The target was a bacterial sugar metabolism transcriptional regulator, possibly one domain of it: MILSDLRDYLKAKKTVTLNELVIHFEMDGDALRGMLVKWIKKGKVRQLAVGSDCGTTCTKCDPTLTEFYEWKEEQVKDIKTNA

The starting antibody Fv, numbered sequentially along each chain, was: VH: QVQLPESGPRLVKPSETLSLTCSVSGESVSHDRDIWTWIRQHPGKGLEWIGNIDHSGSTNYSPSLKTRLTISIDTSKNQFYLRLNSATAADTAVYYCARQDIVYLTPSESIPRPMVWGQGTTVTVSS VL: DIVMTQSPLSLPVTPGEPASISCRSSQSVRNSNGINLLDWYLQKPGQSPQLLIYLARIRDSGVPDRFSGSGSGTYFTLKISRVEAEDVGVYYCMQSLQYPRTFGQGTKVEIK

In silico complex, binder last:
């Protein structure tokens, strides 16, 4: 699996969890994080730390389910100037 | 950059069908992670979710409108539609189309992401 | 249906002062993974709503850092650390845990 395969997958799927990437590419999460850093530095992908309020009532507290990677479209969005 | 212009008649007579089109550009309505949505806002009031449709034609409708409401999609035209039968003055509003995409947490569990909104179109229901 | 209740409904502010808006839901908007499906939108006068904060606390790209979101479960807060003139408009919270999706009534922020 090469970096462009990762880019193309995120572009097609828009936003994915690390868990989805581990399952799809059959790769270790840390390896995927290392590859994702390169697309984040290029401004194509944004990592979202969604966070989870897993208390005693949560049934799932896997951090790979709340680690989101968002494909960044080229657009200008500024609350000061745009509707 | 998705854009979601709404179009359709600005004046609808009571008892007739309110029909609107959302013409999507910048991405395909057939994308399997997109949910295409209608929302309205009555004069001087807040926002009301109407319903949505996905690429497969699966819909969810507001219970208050369900009996009069049809949302449909045409992938060849890259559009989705709102039909609201038996219009009354209470249906006068600004109508927005919007996109809400989803994120899969697991293969069987997903959450929706926030909406990207069109610019809105005013529909008046008046005799 | 999950009822979303905002407070206050009207919020006159002086530029440079902080502002705080609360949103309370009739039942938890937190899913089984502990994710709060609560978004904040701003509708500026004459415009369509635009996203400010999603999943309770994440600023959308391009949103100034004077905006912050917090809260969990049934109670959420949007804060503006220093209100600017361009921040006027109606702020809405929305839950996406269940259908129908539901909005708060809106909080009108205006310069006094």
């Amino acid at each position: 699996m090469i970096l462009s395969d990762l880019r193309d997958y995120l572009k097609a799927k828009k936003t994915v969890t690390l868990n989805e990437l581990v399952i799809h590419f059959e790769m270790d999460g840390d390896a995927l994080r290392g590859m994702l850093v390169k697309w984040i530095k290029k401004g194509k992908v944004r990592q979202l730390a969604v966070g989870s309020d897993c208390g005693t009532t949560c049934t799932k507290c896997d951090p790979t389910l709340t680690e989101f990677y968002e494909w960044k479209e080229e657009q200008v969005k500024d609350i000061k100037t745009n509707a | 950059q998705v854009q979601l212009p709404e179009s359709g008649p600005r004046l609808v007579k009571p008892s007739e069908t309110l029909s609107l089109t959302c013409s999507v550009s910048g991405e395909s309505v057939s994308h399997d992670r997109d949910i295409w949505t209608w929302i309205r806002q009555h004069p001087g009031k807040g926002l009301e979710w109407i319903g949505n449709i996905d690429h497969s034609g699966s819909t969810n409708y507001s219970p208050s409108l369900k009996t009069r409401l049809t949302i449909s999609i045409d992938t060849s035209k890259n559009q989705f539609y709102l039909r609201l039968n038996s219009a009354t003055a209470a249906d006068t509003a600004v109508y927005y189309c919007a996109r809400q995409d989803i994120v899969y947490l697991t293969p069987s569990e997903s959450i929706p992401r926030p909406m990207v909104w069109g610019q809105g179109t005013t529909v008046t229901v008046s005799s | 249906d999950i009822v979303m209740t905002q407070s206050p409904l009207s919020l006159p502010v002086t530029p440079g002062e902080p502002a705080s808006i609360s949103c309370r839901s009739s039942q938890s908007v937190r899913n089984s993974n502990g994710i709060n499906l609560l978004d904040w939108y701003l509708q500026k006068p004459g415009q369509s709503p635009q996203l400010l904060i999603y999943l309770a606390r994440i600023r959308d790209s391009g949103v100034p850092d004077r905006f912050s979101g917090s809260g969990s479960g049934t109670y959420f807060t949007l804060k503006i650390s220093r209100v600017e003139a361009e921040d006027v408009g109606v702020y809405y919270c929305m839950q996406s845990l269940q259908y129908p999706r539901t909005f708060g009534q809106g909080t009108k922020v205006e310069i006094k």

Every structure and outcome described here was predicted, and none was measured.

The first variant combined heavy-chain P114K with light-chain S61W, and predicted binding was stronger. Pro114 in CDR-H3 had made no steady contact, whereas lysine formed a salt bridge with target Glu70. In CDR-L2, Ser61 had only grazed target Arg46; the much larger tryptophan lay against Arg46 and Lys72 and hydrogen-bonded to Glu70. An indole probably suited such a spot, offering a flat face to long basic side chains and an NH to a carboxylate. Both swaps were carried forward, their separate contributions unknown.

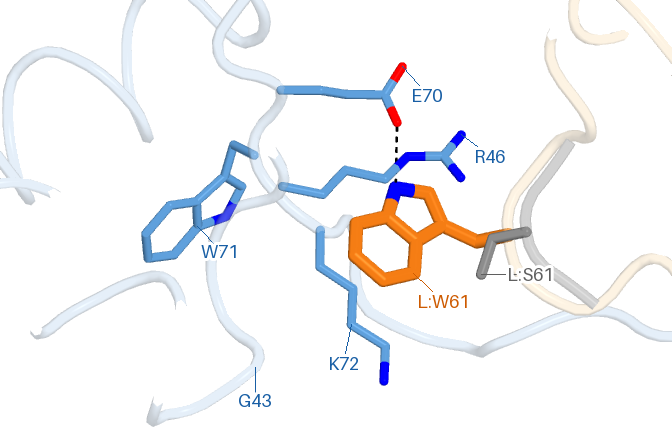
Light-chain S61W beside target Arg46, Glu70 and Lys72, with the old side chain gray, the new one orange and target residues blue. Throughout, dashed lines are the polar contacts of just the one model drawn; some don't hold up in repeat predictions, and the text doesn't count them.

Heavy-chain D32P with I111V scored about level with the best design so far. Proline gave up the Asp32 salt bridge to target Lys13, and the shorter valine scarcely reached target Phe68, on which Ile111 had rested. Neither contact appeared essential, but the swaps were not kept.

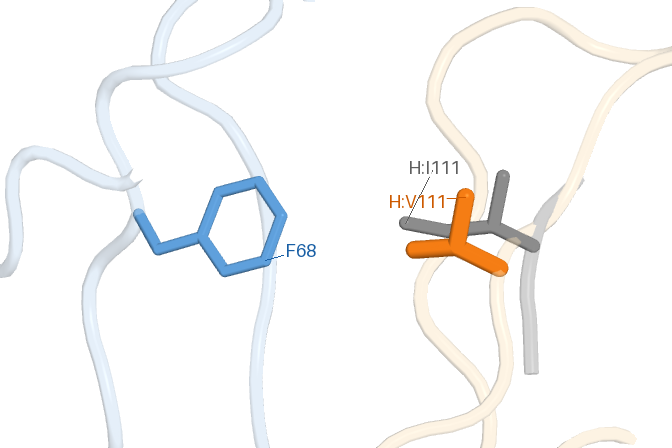
Heavy-chain I111V beside target Phe68.

Pairing heavy-chain H31Y with light-chain Y54Q left predicted binding essentially unchanged. Tyr31 retained histidine's hydrogen bond to the target Ala12 backbone and traded packing against Lys14 for a bond to the Lys13 backbone. Glutamine at framework position 54 lost tyrosine's hydrogen bonds to target Arg46 and Glu70. Gains and losses may have cancelled, and neither swap was adopted.

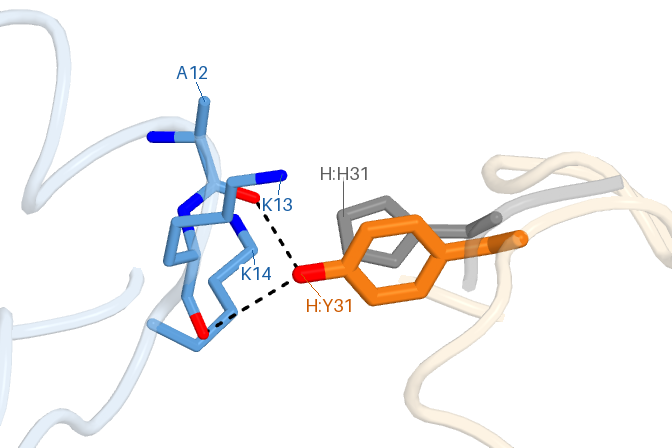
Heavy-chain H31Y with target Ala12, Lys13 and Lys14.

Heavy-chain R33Q and light-chain W61E together were predicted to impair binding severely. Gln33 stayed against target Lys13 and bonded to its backbone, but lacked arginine's salt bridge to Glu20. Glu61 paired with target Lys72 at the price of tryptophan's packing and its bond to Glu70. The new polar contacts apparently could not replace the old ones, though either swap could have dominated the loss.

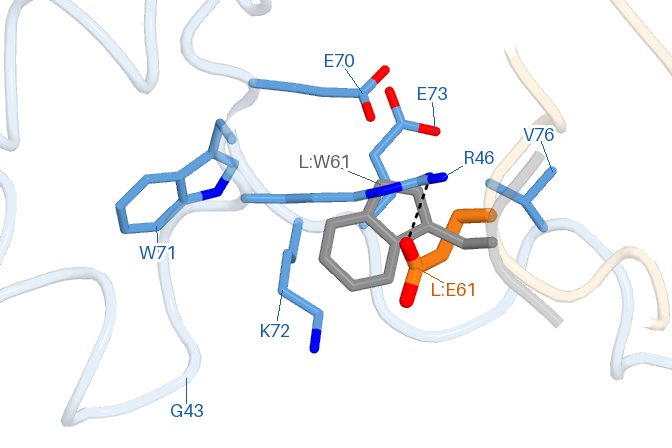
Light-chain W61E among target Arg46, Glu70, Lys72 and Glu73.

Light-chain D60P alone scored below the best design so far. Both aspartate and proline merely brushed target Arg46, but light-chain Tyr54 lost its hydrogen bond to that residue. Proline restricts the backbone and removes an amide hydrogen, so it may have disturbed how CDR-L2 and its neighbours met the target.

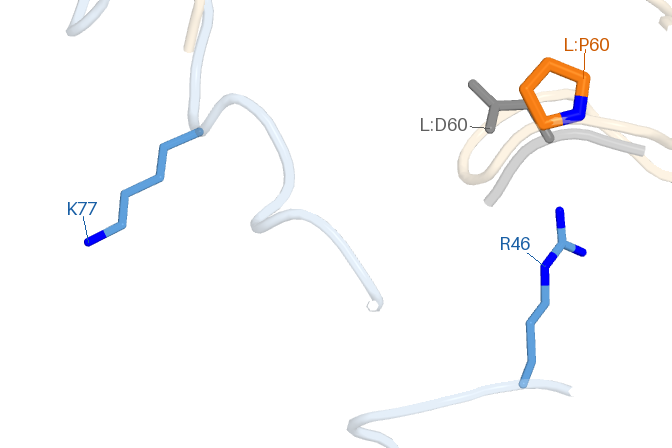
Light-chain D60P near target Arg46 and Lys77.

With light-chain G34R and I35Y in CDR-L1, predicted binding was far weaker. Gly34 had made a backbone-to-backbone hydrogen bond with target Ser52; arginine instead leaned on Cys54 and Cys58. Tyr35 kept isoleucine's contact with target Val50, exchanged Thr66 for Phe68 and bonded to the Leu65 backbone. Despite those new contacts, the loop may have accommodated the added bulk poorly.

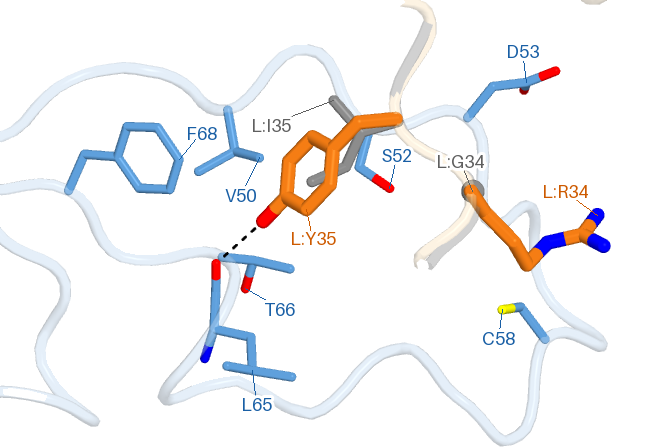
Light-chain G34R and I35Y near target Val50, Ser52, Cys58 and Phe68, with the old binder laid onto the new pose.

A variant carrying heavy-chain E27W and V103F scored far below the best design so far. Trp27 replaced a salt bridge to target Lys14 with packing against Ala12 and Lys14. Phe103 touched target Thr17 as well as valine's partners, Thr15 and Phe68. The pose shifted, and heavy-chain His31 and Asp34 lost their hold on target Lys14, suggesting that one or both rings had displaced the antibody.

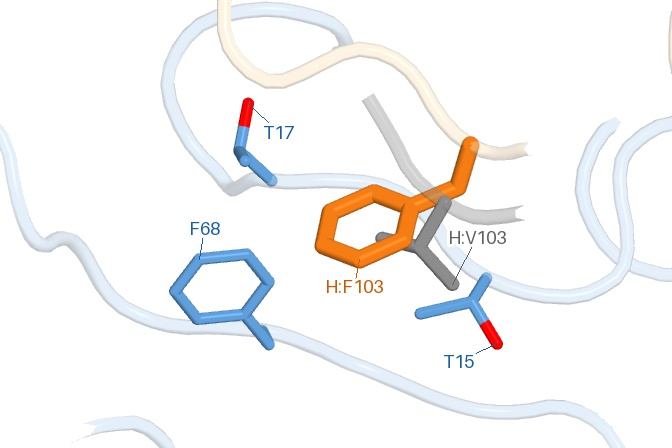
Heavy-chain V103F with target Thr15, Thr17 and Phe68.

Light-chain I35E plus R57F was predicted to impair binding. Ile35 had covered target Val50 and Thr66, while glutamate lay against Phe68, probably a poor environment for a charge. Phe57 rested on target Gly51 but could not donate the hydrogen bonds that arginine had made to the Ala49 and Val50 backbone.

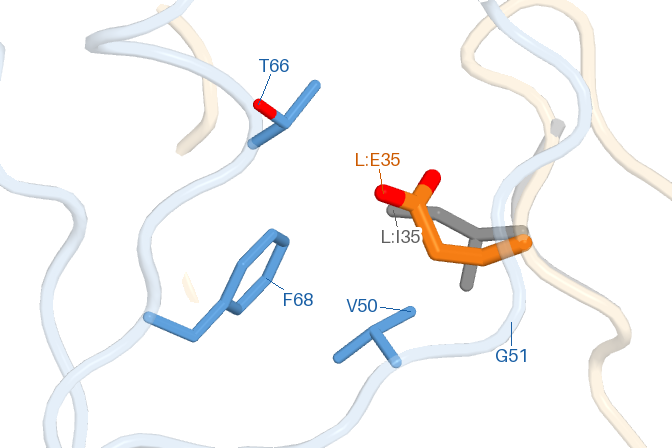
Light-chain I35E near target Val50, Thr66 and Phe68.

Light-chain R30K and Y54I made no appreciable difference to predicted binding. Lys30 formed a salt bridge with target Asp53, which arginine had hardly reached, while Ile54 lost tyrosine's bonds to target Arg46 and Glu70. Tyr54 again looked replaceable, although the new bridge could have masked a cost. The pair was set aside.

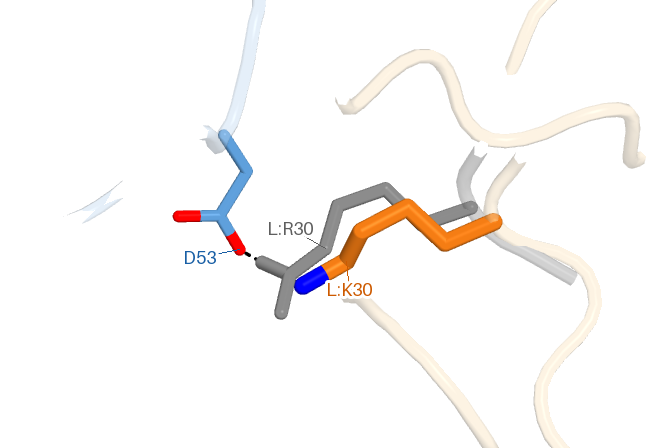
Light-chain R30K beside target Asp53.

The single swap heavy-chain V103K made predicted binding much weaker. Valine had nestled against target Thr15 and Phe68; lysine found no stable partner. The pose moved, breaking the bridge from heavy-chain Asp34 to target Lys14 and the contact of heavy-chain Pro107 with target Ile23. Taken with the phenylalanine variant, this suggested a site suited to a compact nonpolar side chain.

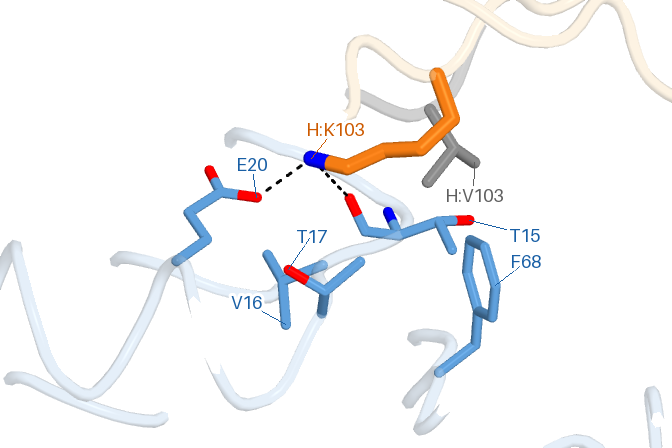
Heavy-chain V103K with target Thr15, Thr17 and Phe68.

Light-chain R59W scored about the same as the best design so far and was not retained. Either residue hydrogen-bonded to target Arg46 through its own backbone, which probably explained why so different a side chain mattered so little.

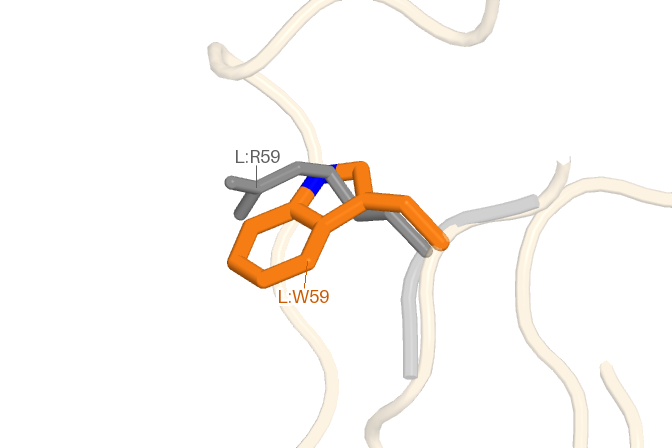
Light-chain R59W, with no target residue close enough to be drawn.

Combining heavy-chain V103A with the light-chain reversion W61S was predicted to impair binding greatly. Alanine still reached target Phe68 but no longer Thr15. Serine made only glancing contacts, forfeiting tryptophan's packing against target Arg46 and Lys72 and its bond to Glu70. Both swaps removed contact surface, and new backbone hydrogen bonds elsewhere evidently did not compensate.

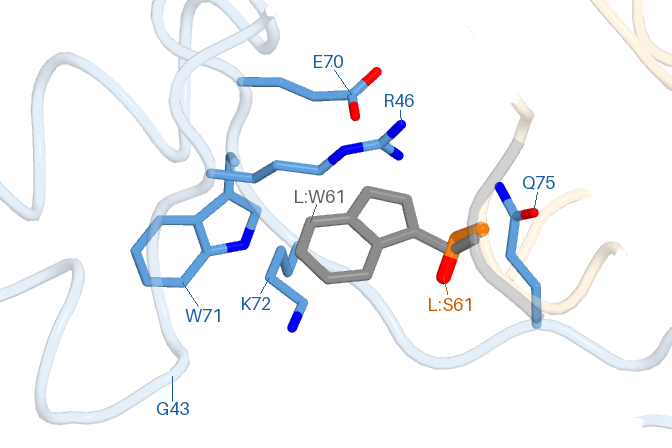
Light-chain W61S beside target Arg46, Glu70 and Lys72.

With heavy-chain R33L and light-chain D60N, predicted binding was weaker. Leucine preserved the packing against target Lys13 but not the salt bridge to Glu20, and neighbouring heavy-chain Asp32 lost its bridge to target Lys13. Asn60, like aspartate, only skimmed target Arg46. The contacts pointed toward position 33, without isolating it.

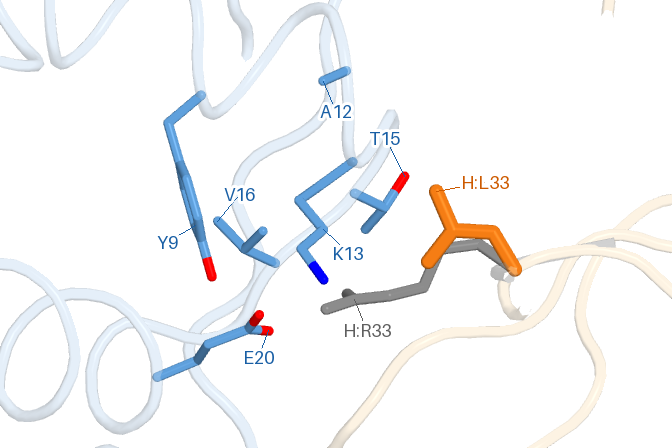
Heavy-chain R33L near target Lys13 and Glu20.

Heavy-chain R33E on its own scored far below the best design so far. Arg33 had sat close to the like charge of target Lys13, and glutamate turned that into a salt bridge. However, the bridge to target Glu20 vanished, as did the one from heavy-chain Asp32 to target Lys13. Every replacement of Arg33 had lost Glu20, so that pairing seemed to outweigh the nearby repulsion.

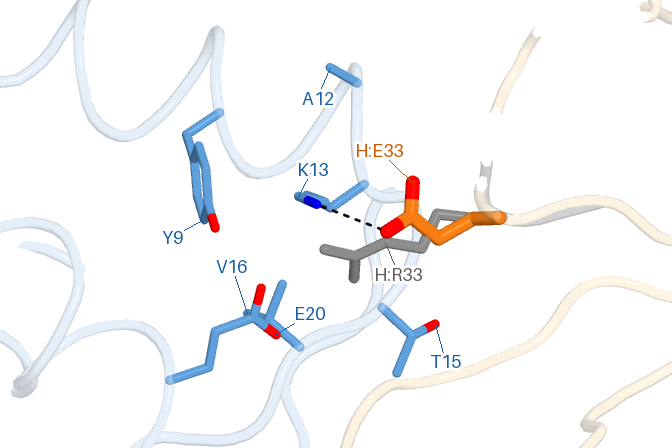
Heavy-chain R33E near target Lys13 and Glu20.

Light-chain D60Q was predicted to improve binding and was carried forward. Glutamine itself only grazed target Arg46, as aspartate had, and now Glu73. The clearer changes were nearby, where heavy-chain Lys114 gained a salt bridge to target Glu73 and light-chain Trp61 settled against it. Removing a negative charge may have let Glu73 approach. The proline and asparagine variants had also removed it without benefit, so glutamine's length or flexibility perhaps mattered too.

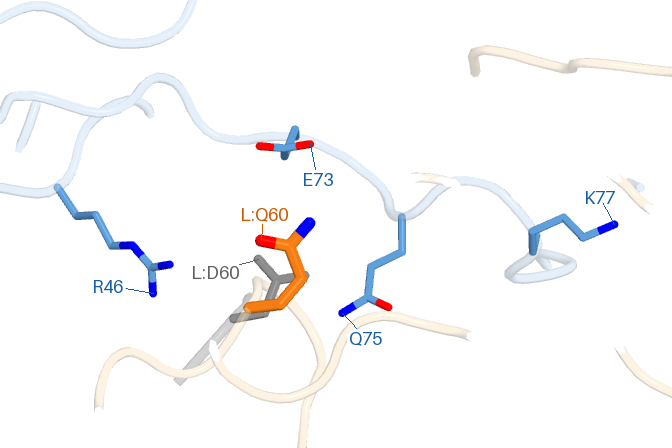
Light-chain D60Q with target Arg46, Glu73, Gln75 and Lys77.

Heavy-chain Y104L with light-chain I58M scored about level with this new best design and was not kept. In CDR-H3, leucine, like tyrosine, only brushed target Thr17 and Glu20, and in CDR-L2, methionine preserved isoleucine's nonpolar contacts with target Leu48 and Val50.

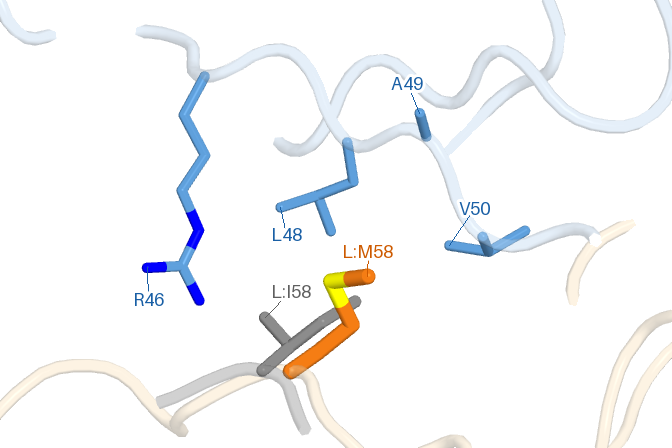
Light-chain I58M beside target Leu48 and Val50.

Light-chain Y54R with I58V made predicted binding far weaker. Val58 kept isoleucine's contacts with target Leu48 and Val50. Arg54 bridged to target Glu70 but put a positive charge beside Arg46, where tyrosine had hydrogen-bonded. Across the interface, heavy-chain Glu27, His31 and Asp32 lost polar contacts. Since variants with neutral replacements at 54 had been tolerated, the charge was a plausible cause, though the shorter valine could not be ruled out.

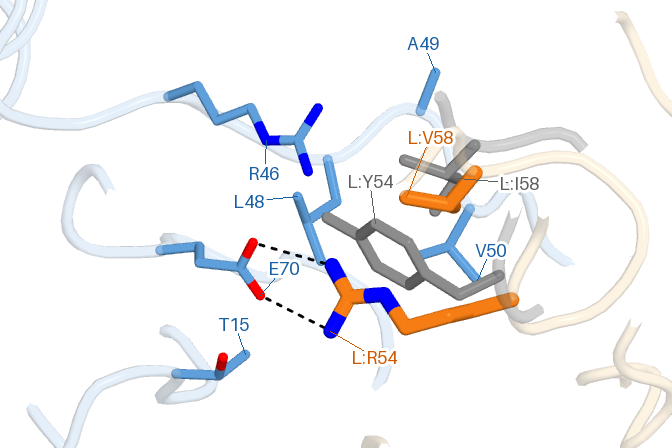
Light-chain Y54R and I58V near target Arg46, Leu48, Val50 and Glu70.

Heavy-chain R113I together with light-chain R30V gave stronger predicted binding, and both were kept. Ile113 stayed against target Thr15 while giving up arginine's hydrogen bond to it and its bridge to Glu70. Val30 lost a bond to the target Asp53 backbone. Elsewhere, light-chain Ile35 and Leu55 closed onto target Phe68, and heavy-chain Asp101 onto target Lys14. With heavy-chain Lys114 already pairing with target Glu70, Arg113 may have been dispensable, and the smaller side chains may have allowed a closer fit.

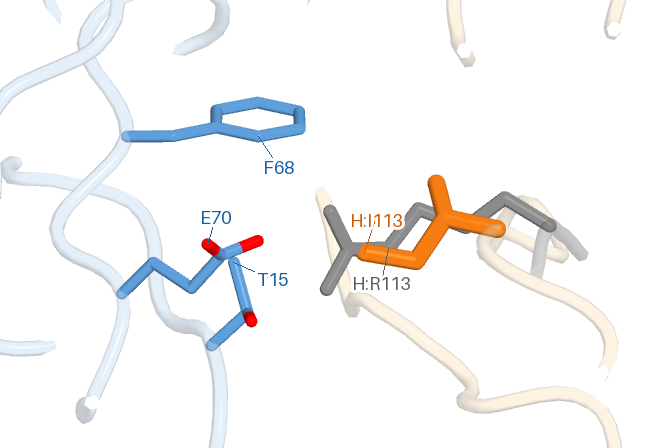
Heavy-chain R113I with target Thr15, Phe68 and Glu70.

The overall best design carried heavy-chain R113I and P114K with light-chain R30V, D60Q and S61W. It scored far above the start, with a confidently predicted interface: VH: QVQLPESGPRLVKPSETLSLTCSVSGESVSHDRDIWTWIRQHPGKGLEWIGNIDHSGSTNYSPSLKTRLTISIDTSKNQFYLRLNSATAADTAVYYCARQDIVYLTPSESIPIKMVWGQGTTVTVSS VL: DIVMTQSPLSLPVTPGEPASISCRSSQSVVNSNGINLLDWYLQKPGQSPQLLIYLARIRQWGVPDRFSGSGSGTYFTLKISRVEAEDVGVYYCMQSLQYPRTFGQGTKVEIK

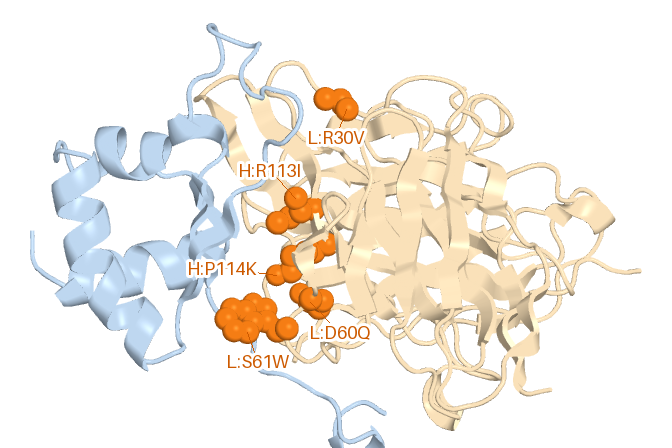
The final complex, with the target pale blue, the binder pale orange and side chains that differ from the start as orange spheres.

The predictions favored a nonpolar centre flanked by matched charges. At the centre, compact heavy-chain Val103 and Ile113 met target Thr15, while Val103 and light-chain Ile35 and Leu55 gathered around target Phe68. On one flank, heavy-chain Arg33 paired with target Glu20, and the CDR-H1 acids with target Lys13 and Lys14. On the other, heavy-chain Lys114 engaged target Glu70 and Glu73, and aromatic light-chain Trp61, beside neutral Gln60, covered target Arg46 and Lys72. The predictions disfavored lysine at heavy-chain 103, an acid at heavy-chain 33 and proline at light-chain 60. Less certainly, because the swaps came in pairs, they also disfavored resizing Val103, losing Trp61, adding bulk or charge at light-chain 34 and 35, and placing a positive charge at light-chain 54.